# Antibody variants against a DUF6916 protein

The target was a DUF6916 domain-containing protein from Gammaproteobacteria.

Target sequence: MLIDLQGLTAQAFSSELGQVFTAHTVPDPVQLILHNVIEGREVGGGFRTPFSLIFTTPMNVLLLEAQYRLSSPSGRDYELYLAPLAATPGDQRHYQALFS

Starting antibody Fv, numbered sequentially along each chain (H: marks heavy-chain residues, L: light-chain residues, and target residues have no prefix): VH: QVELVQSGAEVKKPGESLKISCKGSGYIFTLFPIGWVRQAPGKGLEWMGEIDMKYSNTEYSPSFQGQVTISADKSISTAYLQWSSLKASDTAMYYCARINVFNNGLFYWGQGTLVTVSS VL: DIALTQPASVSGSPGQSITISCTGTSSDVGDSNSLSWYQQHPGKAPKLMIYEVSKRTSGVSNRFSGSKSGNTASLTISGLQAEDEADYYCSSFVSSLNISVFGGGTKLTVL

Co-folded model of the target and the binder:
């Protein structure tokens, strides 16, 4: 089920840390691990504090910066913009998921 | 491919107006703020300010508040830095950069716009 | 008022290690996790080397490392090479003022 991202906070993802999400890519889907949830700057004006999900893949998997549909193990679907981080700690690629 | 392309070099006289541009491509422009960085000849980097298109918010360093105007046109994925009346001390290289608001790193930079202000 | 203090210059011989310091206050260094290091060669745009105090940007050699102790951040370059000769800037986001600041820059000379 596609989740409406409005009103979600960082807390909504705490139970899914370390879990495997599936990006619905072509020709084959790609698996990512939810590595971290981070909060950004406060923005004022009554807006919620922005937060971001950090996903990882093995080095042999490369996702370009784009919008993706990700499915959690619990069957929740998210439309997320994934931006590769320029750093690649260890032998894994890191991606930052952004909410519009 | 994320890219920031800035407008070309400018040679101006004191008192003239100027608007330089920074066009983003290869990404969703409104998801990332654009910052402006000045570097006078032979000098260090100076943070000037930023525009966050998502929240319609502009922030300026105290040294540049009231000295320049930062704006954007979202329909053409372009940020601007603007002077109403240039001074000789505005002679510098000006960079735009895409900001990651979660770590505040400037991962993508434009090529720079050299502004020369002299009589 | 808001300033990050770096040494004006540092030098080292090829193969040695050097450290560049960046000193501020608790609000801009001590309590901040948004501290970055940039390398700039002459005539080029700066390049982000280190973000979040100690994380290397993709493609940056593991000879570069970042750390922080109290109100001082440090960039360490081990195995110094000629191409490391450049200007280096620290930068931090000051959350109480909602602005970024750069340090004054450090010129690294190799040999």
């Amino acid at each position: 089920m596609l989740i409406d991202l409005q009103g979600l906070t960082a807390q909504a993802f705490s139970s899914e840390l370390g879990q495997v999400f599936t990006a619905h890519t072509v020709p084959d889907p790609v698996q990512l691990i939810l590595h971290n949830v981070i909060e950004g700057r406060e923005v004022g004006g009554g807006f919620r504090t922005p937060f971001s999900l950090i996903f990882t893949t093995p080095m042999n998997v490369l996702l370009l910066e784009a919008q993706y549909r990700l499915s959690s193990p619990s069957g929740r679907d998210y439309e997320l913009y994934l931006a590769p981080l320029a750093a690649t700690p260890g032998d894994q690629r890191h991606y930052q998921a952004l909410f519009s | 491919q994320v890219e920031l392309v800035q407008s070309g070099a400018e040679v101006k006289k004191p008192g003239e107006s100027l608007k330089i541009s920074c066009k983003g491509s290869g990404y969703i422009f409104t998801l990332f703020p654009i910052g402006w960085v000045r570097q006078a000849p032979g000098k260090g980097l100076e943070w000037m300010g930023e525009i966050d298109m998502k929240y319609s918010n502009t922030e300026y360093s105290p040294s540049f508040q009231g000295q320049v105007t930062i704006s954007a046109d979202k329909s053409i994925s372009t940020a601007y830095l603007q002077w109403s009346s240039l001074k000789a001390s505005d002679t510098a290289m000006y960079y735009c950069a895409r900001i990651n608001v979660f770590n505040n790193g400037l991962f993508y930079w434009g090529q720079g716009t050299l502004v020369t202000v002299s009589s | 008022d808001i300033a990050l203090t770096q040494p004006a210059s540092v030098s080292g011989s090829p193969g040695q290690s050097i450290t560049i310091s960046c000193t501020g206050t608790s609000s801009d260094v001590g309590d901040s996790n948004s501290l970055s290091w940039y390398q700039q060669h002459p005539g080029k745009a700066p390049k982000l080397m280190i973000y979040e105090v100690s994380k290397r940007t993709s493609g940056v050699s593991n000879r570069f490392s970042g750390s922080k102790s109290g109100n001082t951040a440090s960039l360490t370059i081990s195995g110094l090479q000629a191409e490391d000769e450049a200007d280096y800037y620290c930068s931090s986001f000051v959350s109480s003022l909602n602005i970024s600041v750069f340090g004054g820059g450090t010129k690294l000379t190799v040999l």

Every structure and outcome here came from a computer prediction of the interface, and none was measured.

## 1. H:E59A

With H:E59A applied to the starting antibody, predicted binding stayed about flat. Neither glutamate nor alanine at this CDR-H2 position made a steady contact with the target. Elsewhere, the backbone of H:I28 lost its hydrogen bond to Y81, at no evident cost. The starting antibody remained the working design.

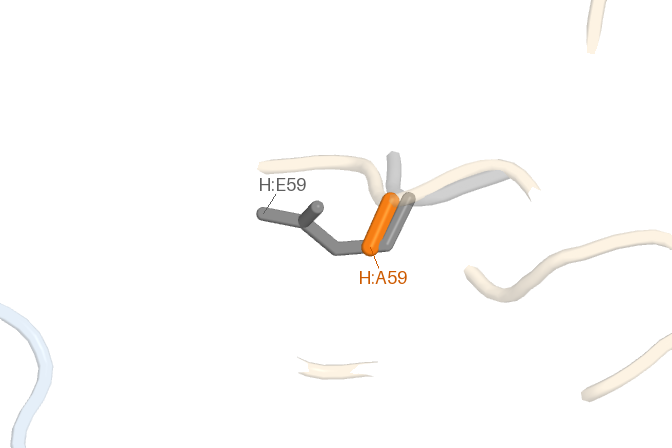
H:E59A has no target residue near enough to draw; in these close-ups the old side chain is gray, the new one orange and any target residues blue. Throughout, dashed lines are the polar contacts of just the one model drawn; the text counts only contacts that most of the models share.

## 2. H:F102H

When H:F102H was made, the antibody was predicted to bind worse. The CDR-H3 phenylalanine had nestled among I38, E39, G40, P50, F51, S52, Q96 and L98, whereas the histidine candidate could not be placed reliably. Histidine is smaller and more polar, so it probably suited this partly hydrophobic pocket less well. The mutation was dropped.

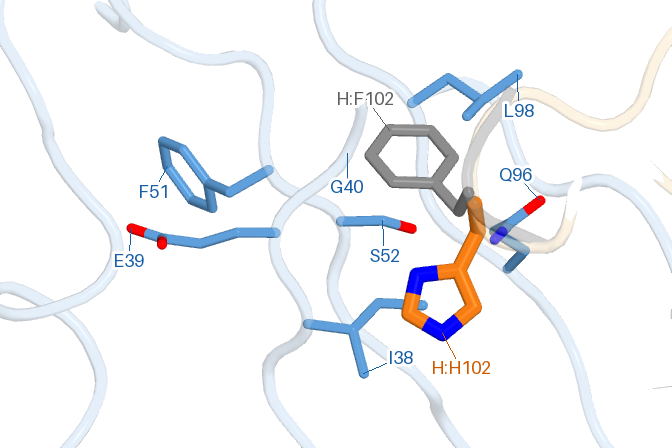
H:F102H is laid onto the earlier design's pose, among I38, E39, G40, F51, S52, Q96 and L98.

## 3. L:S100F

The modelled complex with the L:S100F variant was tighter than with the working design. Serine at this CDR-L3 position had only grazed R41, and phenylalanine did the same, while the backbone hydrogen bond from H:I28 to Y81 disappeared. The contacts did not explain the gain. This candidate became the working design.

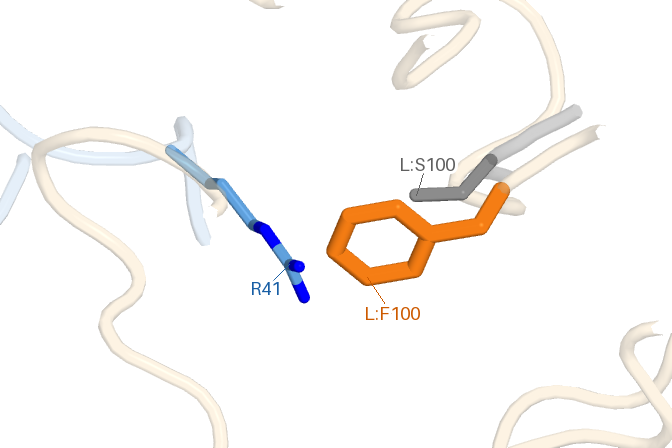
L:S100F is shown beside R41.

## 4. H:F102P

Given H:F102P, the antibody was expected to bind far worse. The phenylalanine's broad set of contacts gave way to a complex whose arrangement was uncertain. Proline cannot reach as far as an aromatic ring and also restricts the backbone, so it may have both emptied the pocket and distorted CDR-H3. Phenylalanine stayed.

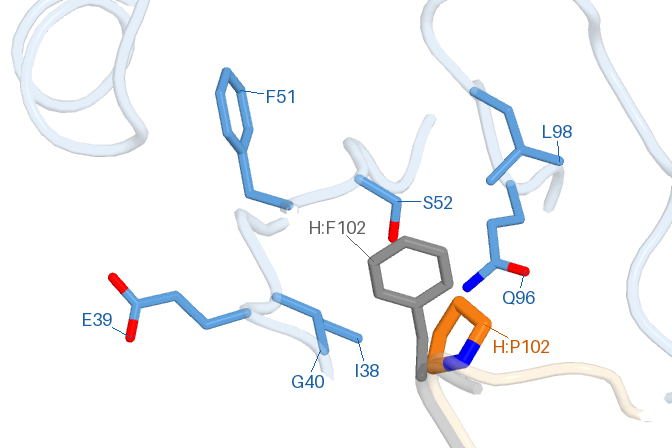
H:F102P is overlaid on the earlier design's pose, with I38, E39, G40, F51, S52, Q96 and L98.

## 5. H:F102I

According to the prediction, H:F102I sharply decreased binding. Again, no trustworthy arrangement emerged from which to read new contacts. Isoleucine is hydrophobic, so greasiness alone seemed insufficient. Taken with histidine and proline, the result suggested that the pocket favored a large, flat, nonpolar ring. The working design was unchanged.

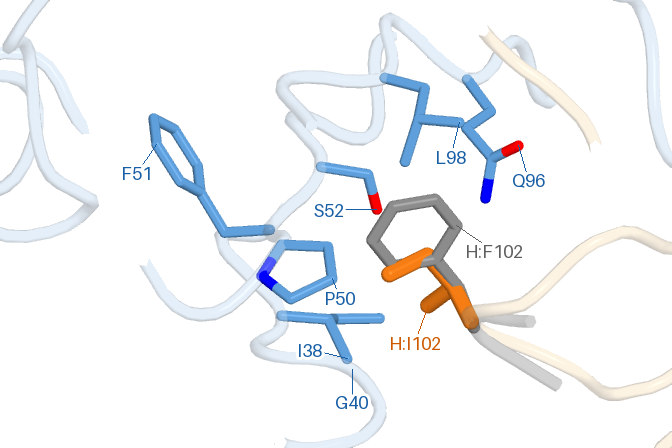
H:F102I is shown with I38, G40, P50, F51, S52, Q96 and L98.

## 6. H:P33A

The complex bearing H:P33A was predicted to be tighter than that of the working design. The CDR-H1 proline had made no steady contact, and alanine only brushed V43. More happened in neighboring CDR-H2, where H:E50 and H:D52 settled against V43 and H:Y55 traded V43 for R48.

Removing the proline ring may have given the target loop around V43 room to sit closer to the heavy chain. The mutation joined L:S100F in the working design.

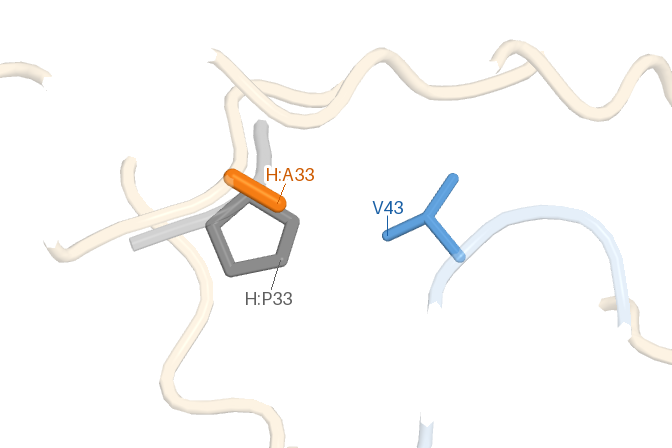
H:P33A is shown next to V43.

## 7. H:L31I

With H:L31I applied, predicted binding went down. Both leucine and isoleucine at this CDR-H1 position lay against the target's Y81, L98 and S100. Elsewhere, however, H:V2 lost contact with E65, and H:Y55 with R48. Isoleucine branches closer to the backbone, which may have nudged the surrounding fit even though its own partners stayed the same. Leucine was kept.

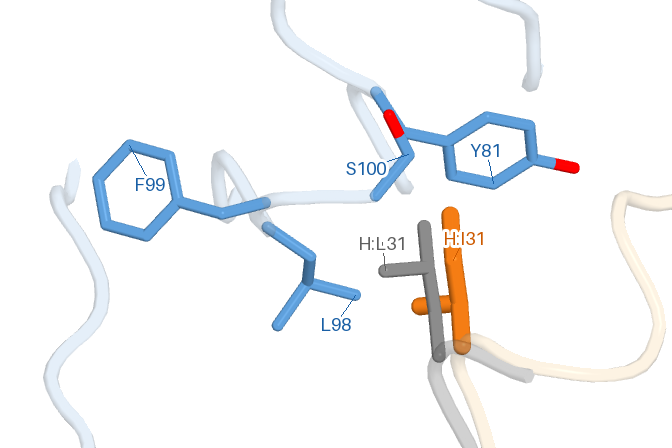
H:L31I is shown with the target's Y81, L98, F99 and S100.

## 8. H:I28S

Once H:I28S was made, the modelled antibody bound worse. The CDR-H1 isoleucine had rested against Y81. Serine kept that contact and added a hydrogen bond from its backbone, but H:V2 parted from E65, and both H:E50 and H:D52 parted from V43.

The hydrogen bond apparently did not make up for a smaller nonpolar surface beside the tyrosine and looser contacts elsewhere. The candidate was set aside.

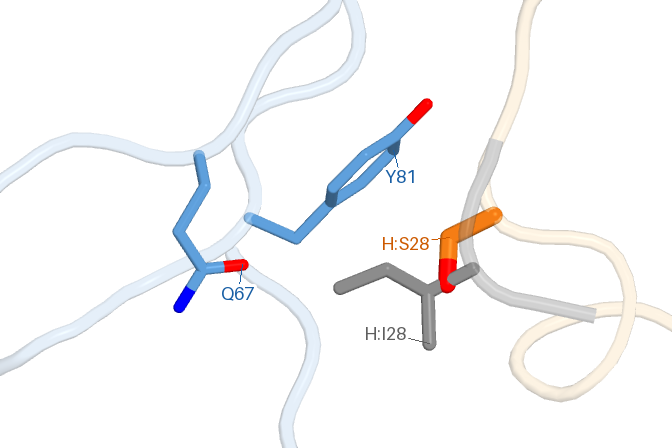
H:I28S is shown near Q67 and Y81.

## 9. H:E59A

The H:E59A variant, now built on L:S100F and H:P33A, was predicted to bind more tightly than the working design. In this background the glutamate skimmed V43, G44 and G45, and alanine kept faint contact with V43 and G44.

Those residues offer no positive charge to a carboxylate, so removing it may have eased the cost of shielding it from water. That would also fit the flat result in candidate 1, where the glutamate had no steady target contact. This time the mutation was carried forward.

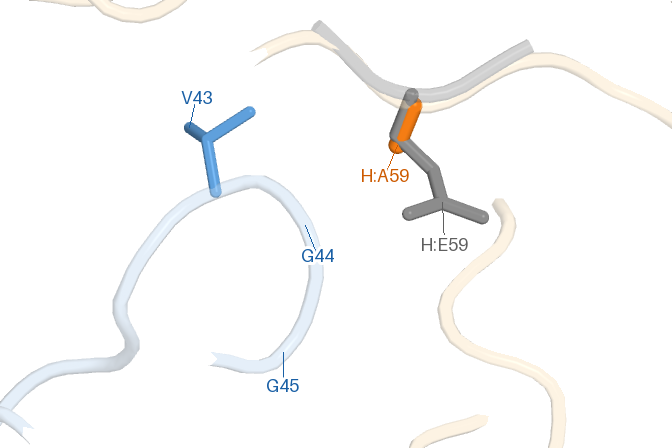
H:E59A is shown alongside V43, G44 and G45.

## 10. L:F93Y

Given L:F93Y, the antibody was expected to bind about as well as before. Either ring at this CDR-L3 position leaned against R41, and the added hydroxyl found no new target partner. Aromatic rings pair well with arginine, and the ring was probably what counted. The working design kept phenylalanine.

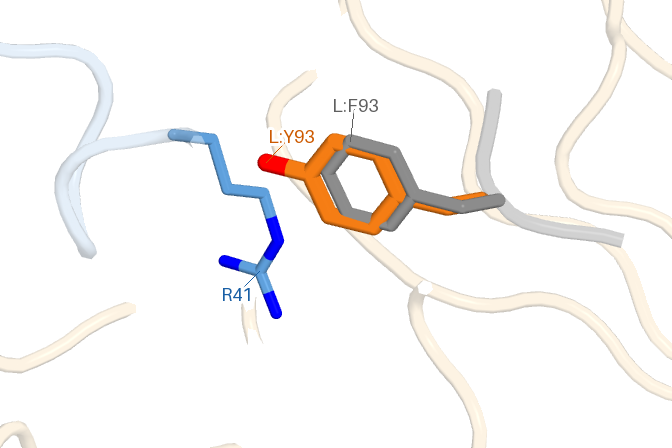
L:F93Y is shown beside R41.

## 11. H:Y27R

In the prediction, H:Y27R greatly decreased binding. The CDR-H1 tyrosine had made only glancing contact with E65 and Y81, and arginine retained just the touch on Y81. The antibody also shifted on the target: H:L31 and H:F32 left Y81, and H:N57 left V43. H:Y55 met F47, while H:K54 gained a hydrogen bond to the backbone of the target's S100 but came close to the like-charged R48.

The tyrosine may have braced CDR-H1 so that its neighbors could reach Y81, a role a flexible, charged side chain would fill poorly. The mutation was rejected.

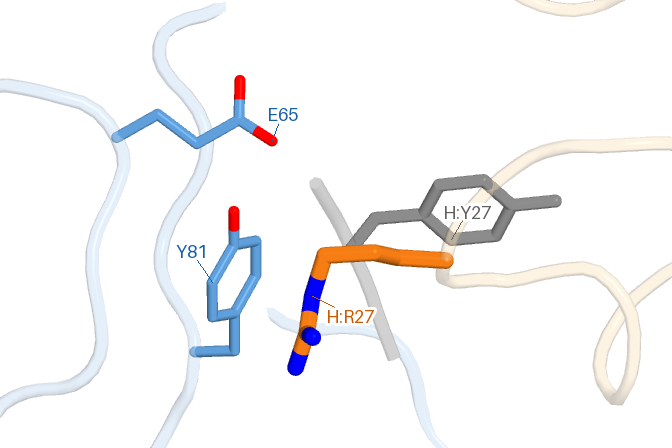
H:Y27R is shown with E65 and Y81.

## 12. H:D52I

The computed complex bearing H:D52I was looser than that of the working design. The CDR-H2 aspartate had sat against V43, whereas isoleucine merely grazed R41. H:E50 and H:N57 also lost V43, and the backbone-to-backbone hydrogen bond between H:V101 and R41 broke.

New contacts from H:L31 to F99 and from H:Y55 to V43 and F47 did not compensate. The branched, nonpolar side chain seemed to unseat the loop carrying R41 and V43, and aspartate stayed.

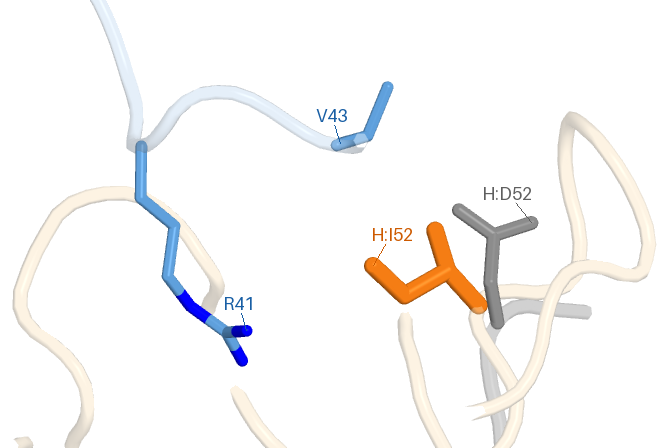
H:D52I is shown near R41 and V43.

## 13. H:M53P

The H:M53P variant formed a tighter predicted complex than the working design did. Neither residue at this CDR-H2 position touched the target steadily, but H:N57 exchanged its packing against V43 for a hydrogen bond to that residue's backbone. Proline limits backbone motion and may have held CDR-H2 in a shape that favored this bond. The mutation entered the working design.

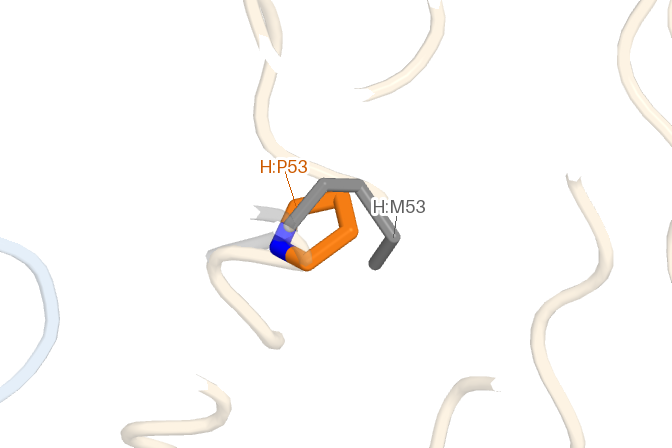
H:M53P is shown with no target residue close enough to draw.

## 14. L:F93I

Given L:F93I, the antibody was expected to bind worse. Isoleucine still contacted R41, as phenylalanine had. L:N98 even gained contact with R41, a hydrogen bond to it from its own backbone, and another to the backbone of E42.

Since tyrosine had been tolerated here, a plausible reading was that R41 preferred an aromatic face to a branched aliphatic chain. The mutation was not kept.

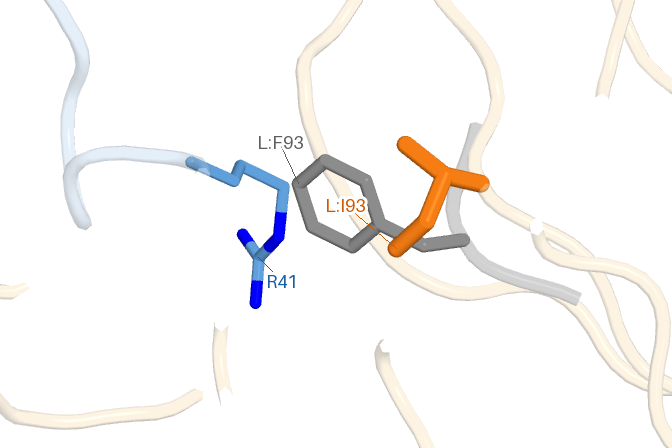
L:F93I is shown next to R41.

## 15. H:N100L

According to the prediction, H:N100L cut binding by a large margin. The CDR-H3 asparagine had formed a hydrogen bond with Q96, and with leucine the antibody's placement became unreliable. Leucine is roughly similar in shape, but its side chain cannot hydrogen-bond, so it may have left Q96 without a polar partner beside the H:F102 pocket. Asparagine was retained.

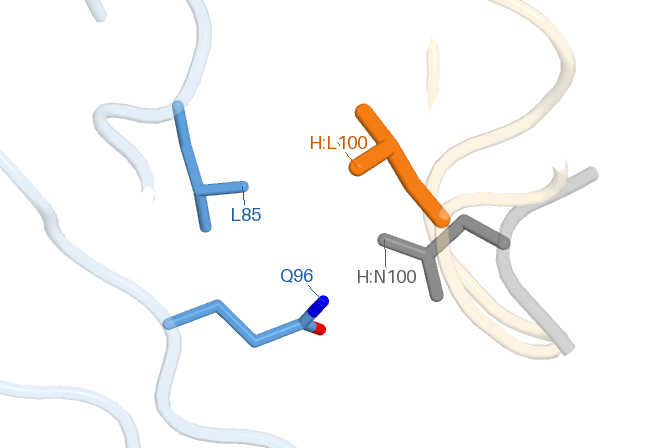
H:N100L is shown with L85 and Q96.

## 16. H:D52W

The complex bearing H:D52W was predicted to be looser than that of the working design. Tryptophan kept the aspartate's contact with V43 and also reached P50. H:Y55 picked up V43 and F47, but H:E50 lost V43, all as had happened with isoleucine. Both replacements suggested that a small polar residue here let the target loop sit better than a bulkier hydrophobic one. The mutation was dropped.

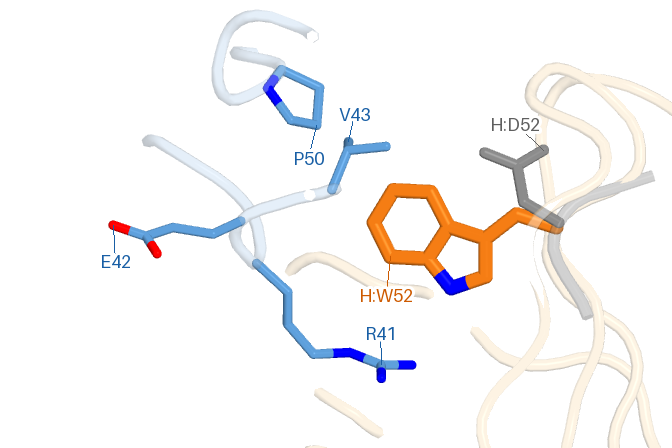
H:D52W is shown among R41, E42, V43 and P50.

## The final design

The best design overall was candidate 13, which combined H:P33A/H:M53P/H:E59A/L:S100F. It was predicted to bind far better than the starting antibody, and its interface was modelled with confidence.

Final sequence: VH: QVELVQSGAEVKKPGESLKISCKGSGYIFTLFAIGWVRQAPGKGLEWMGEIDPKYSNTAYSPSFQGQVTISADKSISTAYLQWSSLKASDTAMYYCARINVFNNGLFYWGQGTLVTVSS VL: DIALTQPASVSGSPGQSITISCTGTSSDVGDSNSLSWYQQHPGKAPKLMIYEVSKRTSGVSNRFSGSKSGNTASLTISGLQAEDEADYYCSSFVSSLNIFVFGGGTKLTVL

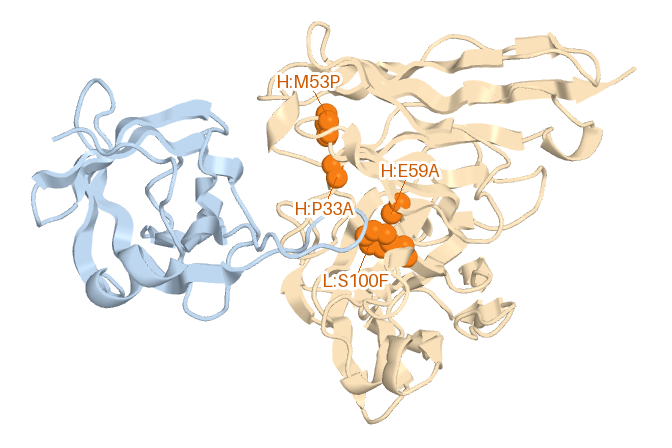
The whole final complex shows the target in pale blue and the antibody in pale orange, with side chains that differ from the start as orange spheres.

## What this target wants from a binder

The predictions favored a CDR-H3 anchored by phenylalanine at H:102, in the pocket that includes I38, F51 and L98, and by asparagine at H:100, hydrogen-bonded to Q96. The other focus was R41, which formed a salt bridge with H:E50, hydrogen-bonded to H:N104 and the backbone of H:V101, and preferred phenylalanine or tyrosine at L:93. H:R98 added a salt bridge to E65, although neither salt bridge was tested by mutation.

Around Y81, the predictions favored tyrosine at H:27, isoleucine at H:28 and leucine at H:31. Near V43, they favored small side chains: alanine at H:33 and H:59, and aspartate at H:52. Proline at H:53 and phenylalanine at L:100 helped with little or no direct contact.

The changes they disfavored were replacing the ring at H:102 or the amide at H:100, putting arginine at H:27, shrinking or reshaping the hydrophobic residues beside Y81, removing the aromatic face at L:93, and adding hydrophobic bulk at H:52.